Designing a nanobody against a twitching mobility protein

The target is a twitching mobility protein from Bacillota, possibly a single domain of it: MQLSLVLTAVVSQQLVPSVDGYMIPAFEVMTVTPAIRNMIRDGKIPQIDGVIHSSTGQAMYSMDSSLLTLYREQEITKETALTYASNPEMLGRKL

The starting nanobody, numbered sequentially rather than by an antibody scheme, is: EVQLVESGGGVVQPGGSLRLSCVASRITFSSAIMAWYRQTPGNQRDWLATIILETTTFYADSVKGRFTVSRDNAKNTVYLQMNSLRPEDTALYYCRDMIRLYWGQGTLVTVSS

The predicted pose of the binder on its target:
């Protein structure tokens, strides 16, 4: 029997209102690493959020980074970005 | 400058099918997140479908089960397969790079008897 390691990603989408009134998708992409897999197994869900936000230069893409990009391109308001943020305090410091 | 170029639009009868393509025209692009939208005259653009990475997809309720988004990264192309087309699917169809927020120029789909 051959075992293979498969890198799995968790992806979520959230629709947010644009400044023009239509809905725009925002995204989060999390690569399931051994550390994240252990946190899921142990029920430590809040710690996963911290791992996503600390991952620089990796394939991960956070919801709050997606919202920040939409705000900087003037697609959503500051209020909308903060309302839908996973961590509004940290995102607010970047706005 | 990166430009997204949609193609494959045309006139089709109700119940018919079309496959739209979206390709980068100026440089090779690789975007982890690509989306399709459509727009009728005088209305807002409506989100239809998103593809994230190779295979993760999301669909608006209005097209779920009828439309399929896919990609071929070797060709820098994203596809929208549209089946069971209805007159209300008549619109300009746009692809969008959701990381860089570039729009394509659109391709017209007309569904009429």
């Amino acid at each position: 029997m051959q075992l293979s390691l498969v890198l799995t990603a968790v992806v979520s989408q959230q629709l947010v209102p644009s400044v023009d009134g239509y809905m725009i998708p925002a995204f989060e992409v999390m690569t399931v690493t051994p550390a994240i897999r252990n946190m899921i197994r142990d029920g430590k869900i809040p710690q996963i959020d911290g791992v996503i936000h600390s991952s620089t230069g990796q394939a991960m893409y956070s919801m709050d980074s997606s919202l920040l990009t939409l705000y900087r391109e003037q697609e959503i308001t500051k209020e909308t970005a903060l309302t839908y943020a996973s961590n509004p305090e940290m995102l607010g410091r970047k706005l | 400058e990166v430009q997204l170029v949609e193609s494959g639009g045309g006139v089709v009868q109700p119940g018919g099918s079309l496959r739209l393509s979206c390709v980068a025209s100026r440089i090779t692009f690789s975007s982890a997140i690509m989306a399709w939208y459509r727009q009728t005259p005088g209305n807002q653009r409506d989100w239809l479908a998103t593809i994230i990475l190779e295979t993760t997809t999301f669909y608006a309720d209005s097209v779920k089960g009828r439309f399929t988004v896919s990609r071929d990264n070797a060709k820098n192309t994203v596809y929208l397969q549209m089946n069971s087309l209805r007159p209300e699917d008549t619109a300009l169809y746009y692809c969008r790079d959701m990381i860089r927020l570039y729009w394509g120029q659109g391709t017209l789909v007309t569904v009429s008897s």

Nothing here is measured in a lab, and every structure and effect on binding is a model's prediction.

The first step changes Ile33 to Phe in the nanobody's CDR1 and Ile52 to Tyr in CDR2, and the pair ranks better than the start. Ile33 rests on the target's Phe27 and Tyr61, while Phe33 keeps Phe27 and trades Tyr61 for Val11 and Val29. Tyr52 keeps the contact with Val11 and shifts from Phe27 to Val29. In CDR3, Arg96 gains a hydrogen bond to the target's Tyr22, and Met98 reaches its Ile24. The rings plausibly cover these hydrophobic strands well, though neither replacement can be credited alone. This design becomes the parent.

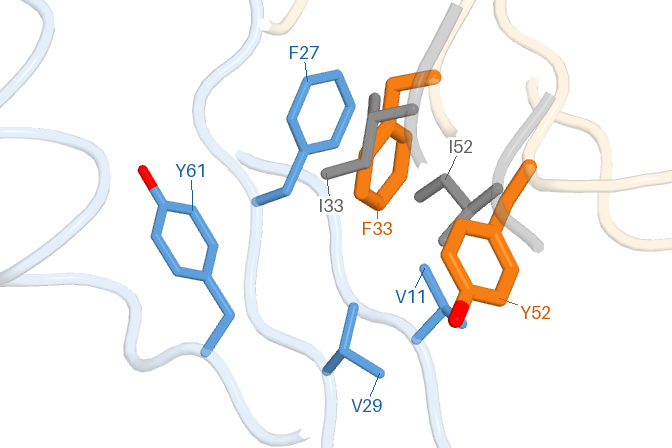
Ile33 to Phe and Ile52 to Tyr near Val11, Phe27, Val29 and Tyr61, with old side chains gray, new ones orange and target residues blue. Each close-up shows one of several predicted models, with close polar atoms joined by dashes; the text counts only contacts that most of the models share.

Phe58 to Tyr, in CDR2, is predicted to weaken binding. Phe58 lies against the target's Val11, Ser12 and Gln13. Tyrosine adds a hydrogen bond to the backbone of Val11 but loses Ser12. A hydroxyl must shed water to enter an interface, and the new bond may not repay that cost. Phe58 stays.

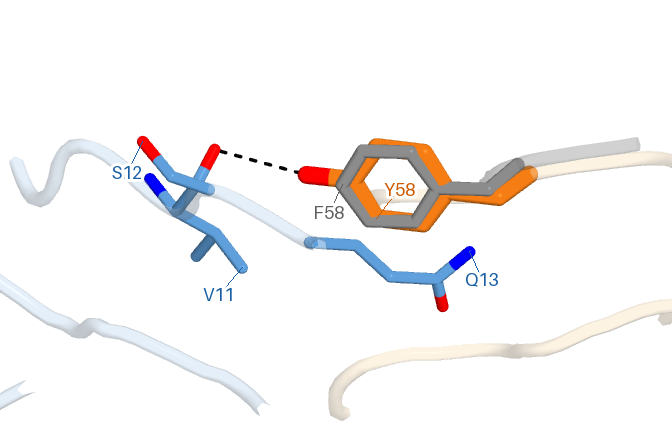
Phe58 to Tyr beside the target's Val11, Ser12 and Gln13.

Tyr52 to Trp ranks far worse than the parent. Tyrosine sits on the target's Val11 and Val29, whereas the tryptophan variant has no reliable pose from which to read contacts. The double ring may be too bulky for the site, and it is dropped.

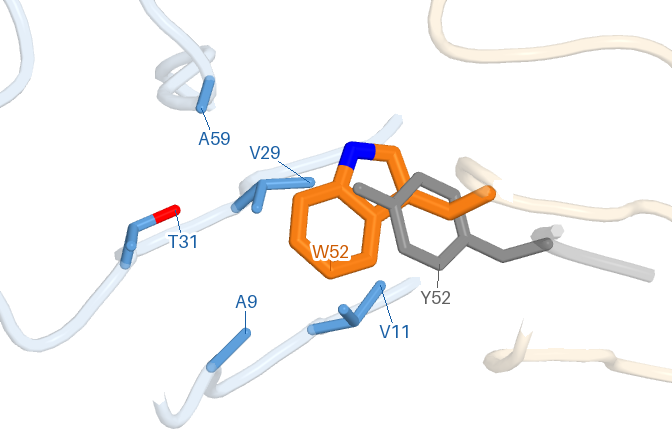
Tyr52 to Trp, with the target's Ala9, Val11, Val29, Thr31 and Ala59.

Tyr52 to Val leaves the ranking about the same. Valine touches the target's Val11 and Phe27 instead of Val11 and Val29, and the binder's Phe33 moves from Val11 toward Tyr61. A small hydrophobic group apparently serves about as well as the ring here. With nothing gained, the parent keeps Tyr52.

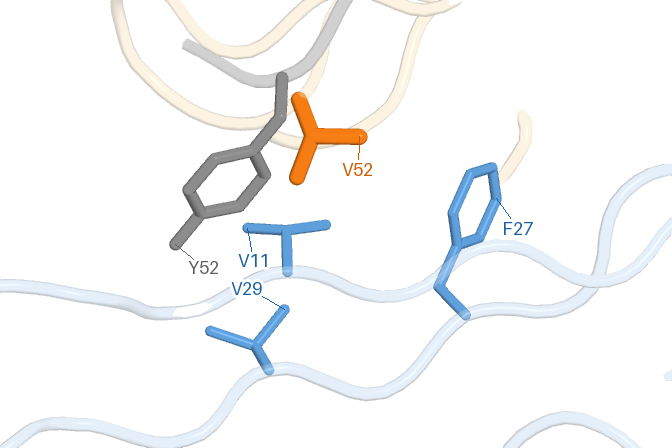
Tyr52 to Val among the target's Val11, Phe27 and Val29.

Changing Met98 to Val in CDR3 is predicted to destabilize the complex. The long, flexible methionine spans the target's Ile24, Pro25 and Phe27, while valine reaches only Phe27. The binder's Arg96 also loses its hydrogen bond to Tyr22. Reach seems to matter here as well as hydrophobicity, and Met98 is retained.

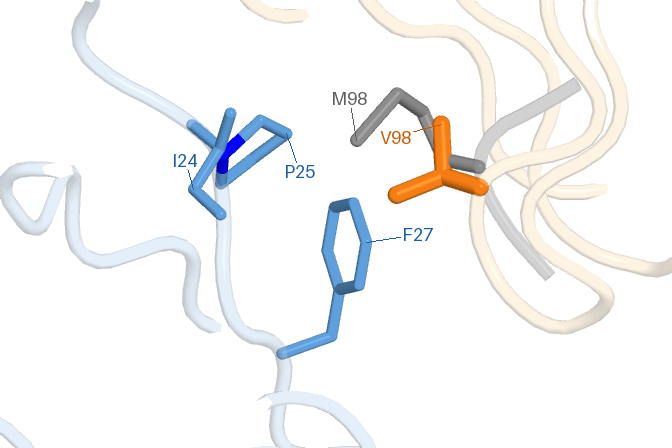
Met98 to Val next to the target's Ile24, Pro25 and Phe27.

Phe33 to Asn ranks about level with the parent. Asparagine keeps the target's Phe27 but gives up Val11 and Val29. The binder's Tyr52 leaves Val29, settles against Phe27 and Gln13, and hydrogen bonds to Gln13, while Met98 loses Ile24. These gains and losses may cancel, which suggests that position 33 does not need a ring. The parent is unchanged.

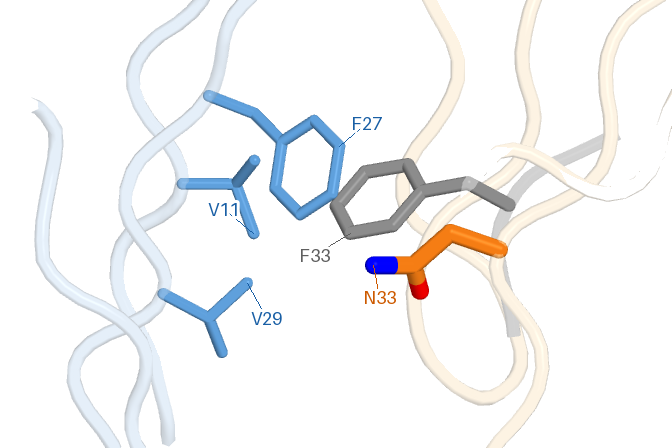
Phe33 to Asn, with the target's Val11, Phe27 and Val29.

With Phe58 to Gly, the design ranks worse. Glycine has no side chain to cover the target's Val11, Ser12 and Gln13, and makes no lasting contact. The binder's Tyr52 picks up Phe27 and a hydrogen bond to Gln13, and Phe33 trades Val11 for Tyr61, but Thr50 and Arg96 lose their hydrogen bonds to Gln13 and Tyr22. The rearrangement apparently cannot make up for the missing ring, so Phe58 remains.

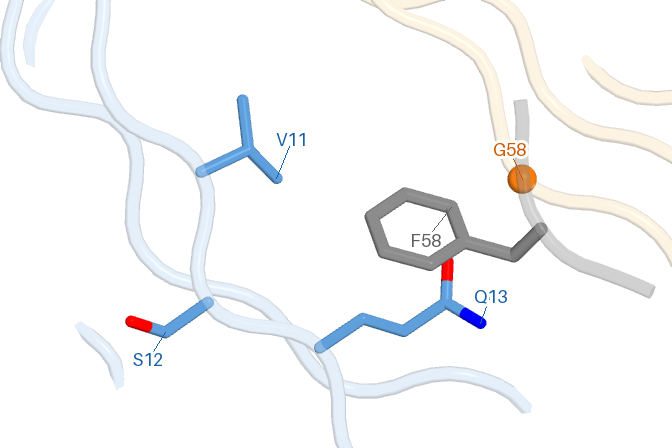
Phe58 to Gly opposite the target's Val11, Ser12 and Gln13.

The next step combines Thr50 to Leu with Tyr52 to Trp, both in CDR2, and is predicted to weaken binding sharply. In the parent, Thr50 hydrogen bonds to the target's Gln13 and Tyr52 contacts Val11 and Val29. The variant cannot be placed with confidence. Leucine cannot make threonine's bond, but Trp52 alone already causes a large drop, so this says little about position 50. Neither is kept.

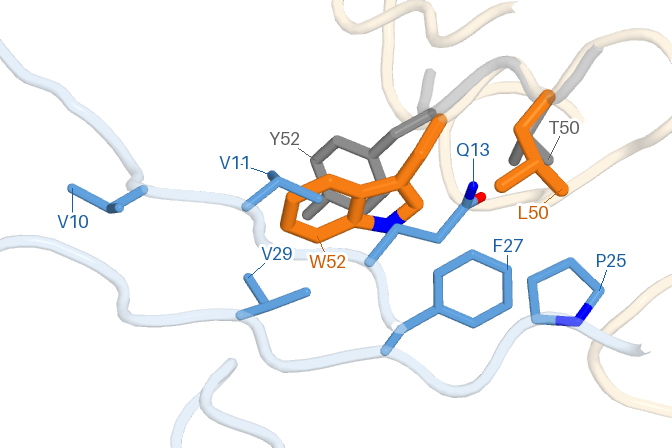
Thr50 to Leu and Tyr52 to Trp, laid onto the parent's pose near the target's Val11, Gln13, Phe27 and Val29.

Phe58 to Ser ranks below the parent. Where the ring covers the target's Val11, Ser12 and Gln13, serine only grazes Gln13. The binder's Phe33 and Tyr52 shift as they do with glycine, Thr50 again loses its bond to Gln13, and Met98 loses Ile24. With a larger polar ring and two small residues all faring worse, the site appears to prefer a broad, nonpolar face. Phe58 stays.

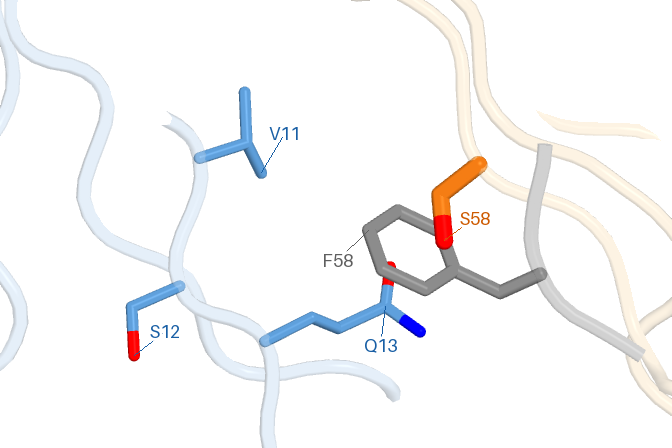
Phe58 to Ser alongside the target's Val11, Ser12 and Gln13.

Leu101 to Arg, in CDR3, is predicted to destabilize the complex greatly. Leucine rests against the target's helical Leu70 and Glu73 and the loop residue Glu75. Those glutamates might seem to invite a positive charge, yet the arginine variant finds no dependable pose. Perhaps the compact hydrophobic fit against Leu70 matters more than charge pairing. The parent keeps leucine.

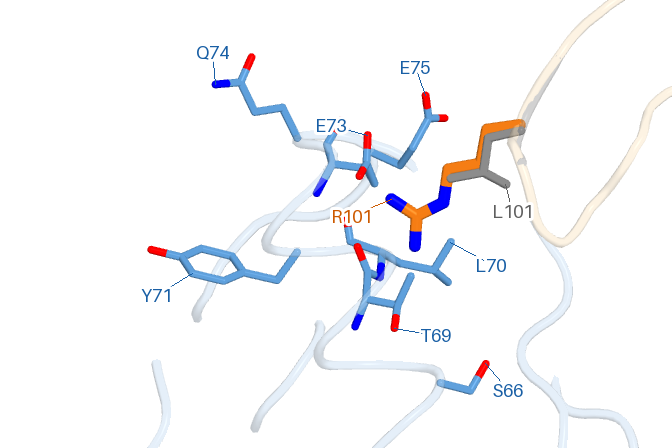
Leu101 to Arg, laid onto the parent's pose near the target's Leu70, Glu73 and Glu75.

Phe33 to Val is predicted to strengthen binding. Valine keeps the target's Phe27 and releases Val11 and Val29. The binder's Tyr52 moves off Val29 to lie against Phe27 and Gln13, forming a hydrogen bond with Gln13. Asn33 allows the same shift without improving the ranking, but valine is nonpolar and its variant preserves the contact between Met98 and the target's Ile24. A small hydrophobic residue may therefore suit Phe27 while leaving room for the tyrosine. The Val33 design is the new parent.

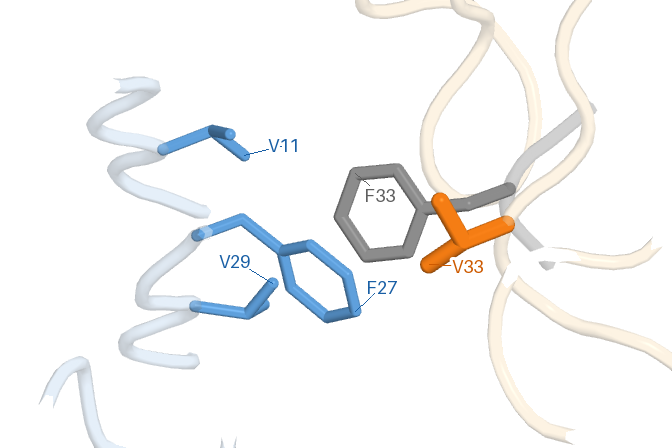
Phe33 to Val, with the target's Val11, Phe27 and Val29.

Tyr52 to Leu together with Leu101 to Phe ranks far worse. In the parent, Tyr52 touches the target's Val11, Gln13 and Phe27 and bonds to Gln13, while Leu101 meets Leu70 and Glu73. No trustworthy pose emerges for the variant. Leu52 cannot make the hydrogen bond and Phe101 might crowd the helix, but their effects cannot be separated. Both are discarded.

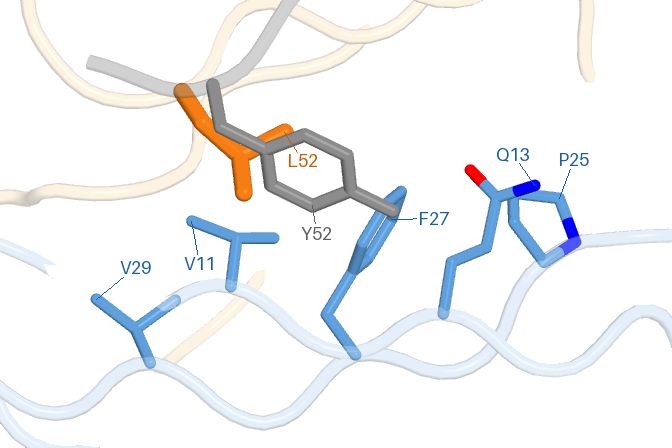
Tyr52 to Leu near the target's Val11, Gln13, Pro25, Phe27 and Val29.

Thr50 to Val and Thr56 to His, both in CDR2, bring a large predicted loss of binding. Thr50 bonds to the target's Gln13 and Thr56 leans on Val11, and with both replaced the pose is uncertain. Valine has threonine's shape without its hydroxyl, and histidine puts a larger polar ring beside Val11. Either could be responsible, and both threonines stay.

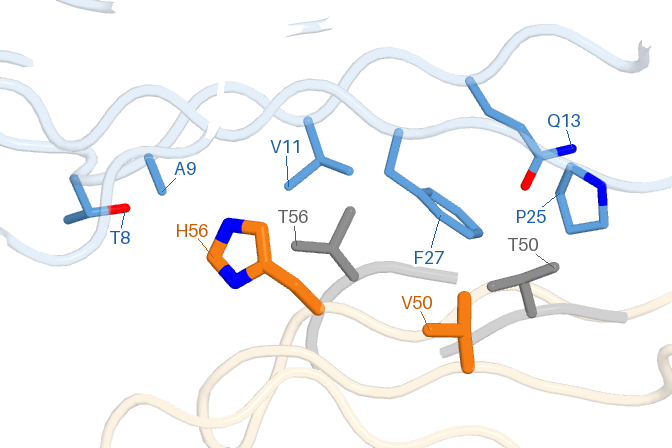
Thr50 to Val and Thr56 to His, with the target's Ala9, Val11, Gln13 and Phe27.

Pairing Tyr52 to Lys with Thr56 to Tyr is predicted to destabilize the complex severely. Both original residues touch the target's Val11, and Tyr52 also engages Gln13 and Phe27. The variant has no credible pose. A charge on this largely hydrophobic patch could be costly, as could extra bulk at position 56, but the step does not tell them apart. The parent stands.

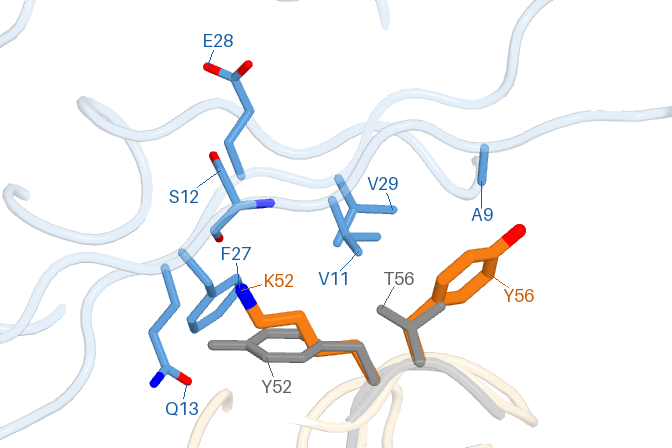
Tyr52 to Lys and Thr56 to Tyr around the target's Val11, Gln13, Phe27 and Val29.

Phe58 to Tyr, now on the Val33 parent, ranks worse. Both rings contact the target's Val11 and Gln13. Tyrosine again bonds to the backbone of Val11, and the binder's Ile99 gains Tyr61, so the contacts alone do not explain the drop. Seeing it in both backgrounds supports the idea that the hydroxyl costs more than it returns. Phe58 is kept.

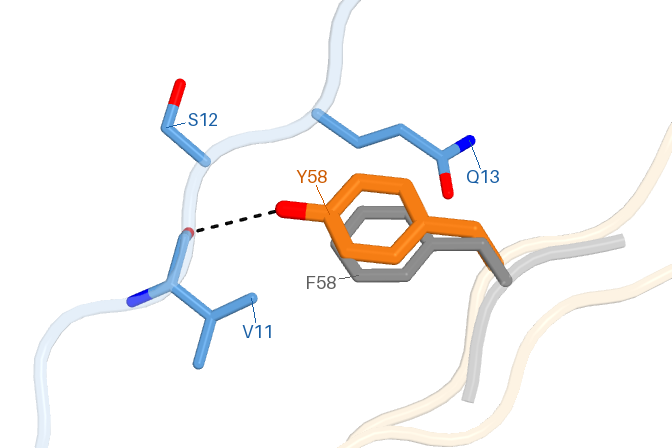
Phe58 to Tyr in the Val33 design, beside the target's Val11, Ser12 and Gln13.

Arg96 to Asp, in CDR3, is predicted to weaken binding by a wide margin. Arginine forms a salt bridge with the target's Glu75 and a hydrogen bond with Tyr22, while the aspartate variant has no convincing pose. Aspartate is much shorter and carries the same charge as Glu75, so it probably trades attraction for repulsion. Arg96 remains.

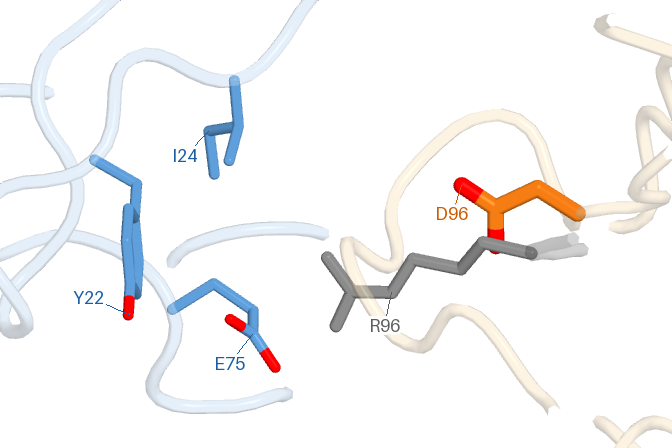
Arg96 to Asp, with the target's Tyr22, Ile24 and Glu75.

Ala32 to Asp, in CDR1, is predicted to stabilize the complex. Alanine makes no consistent contact, whereas aspartate sits against the target's loop residue Tyr61 and hydrogen bonds to it. Elsewhere, the binder's Tyr52 regains Val29, Leu53 reaches Met60, and Ile99 meets Tyr61. A carboxylate is a good partner for a tyrosine hydroxyl, and it may help anchor this edge of the interface. Asp32 is carried forward.

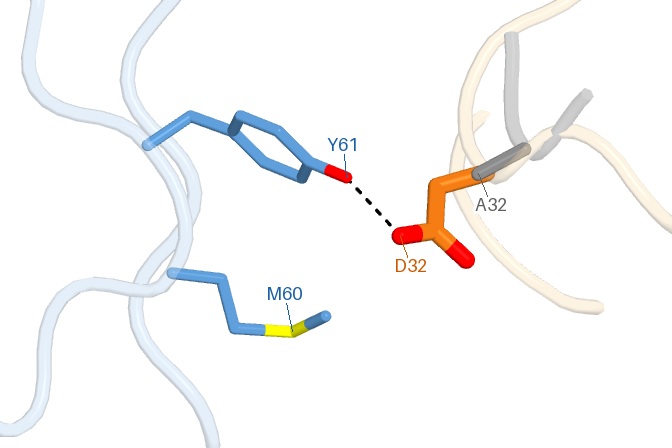
Ala32 to Asp near the target's Met60 and Tyr61.

The best design overall carries Ala32 to Asp, Ile33 to Val and Ile52 to Tyr. It ranks far better than the start, and its interface is predicted with confidence.

Its sequence is: EVQLVESGGGVVQPGGSLRLSCVASRITFSSDVMAWYRQTPGNQRDWLATIYLETTTFYADSVKGRFTVSRDNAKNTVYLQMNSLRPEDTALYYCRDMIRLYWGQGTLVTVSS

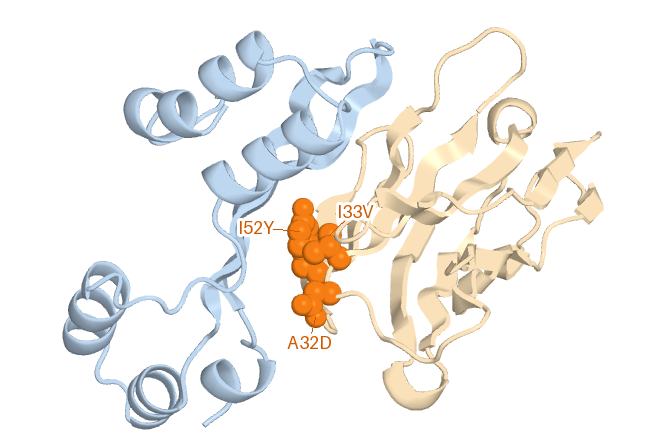
The whole final complex, with the target pale blue, the binder pale orange and the side chains that differ from the start as orange spheres.

The predictions favor a binder that covers the target's hydrophobic strands around Val11, Pro25, Phe27 and Val29 with well-sized side chains. That means phenylalanine at binder position 58, a small nonpolar residue at 33 and methionine's reach at 98. Tyrosine at 52 also bonds to the target's Gln13, although valine does about as well alongside Phe33. Leucine at 101 suits the helix at the target's Leu70.

Around this core, the favored polar pairings are the binder's Arg96 with Glu75 and Tyr22, Asp32 with Tyr61, and Thr50 with Gln13. Framework residues Tyr37, Gln44, Arg45, Trp47 and Trp103 add modelled contacts around the target's Tyr22 and Pro25, but none is tested by replacement.

The predictions argue against tryptophan at 52, tyrosine or very small residues at 58, valine at 98, aspartate at 96 and arginine at 101. The threonines at 50 and 56 change only in pairs that rank far worse, so keeping them is a cautious choice rather than an established requirement.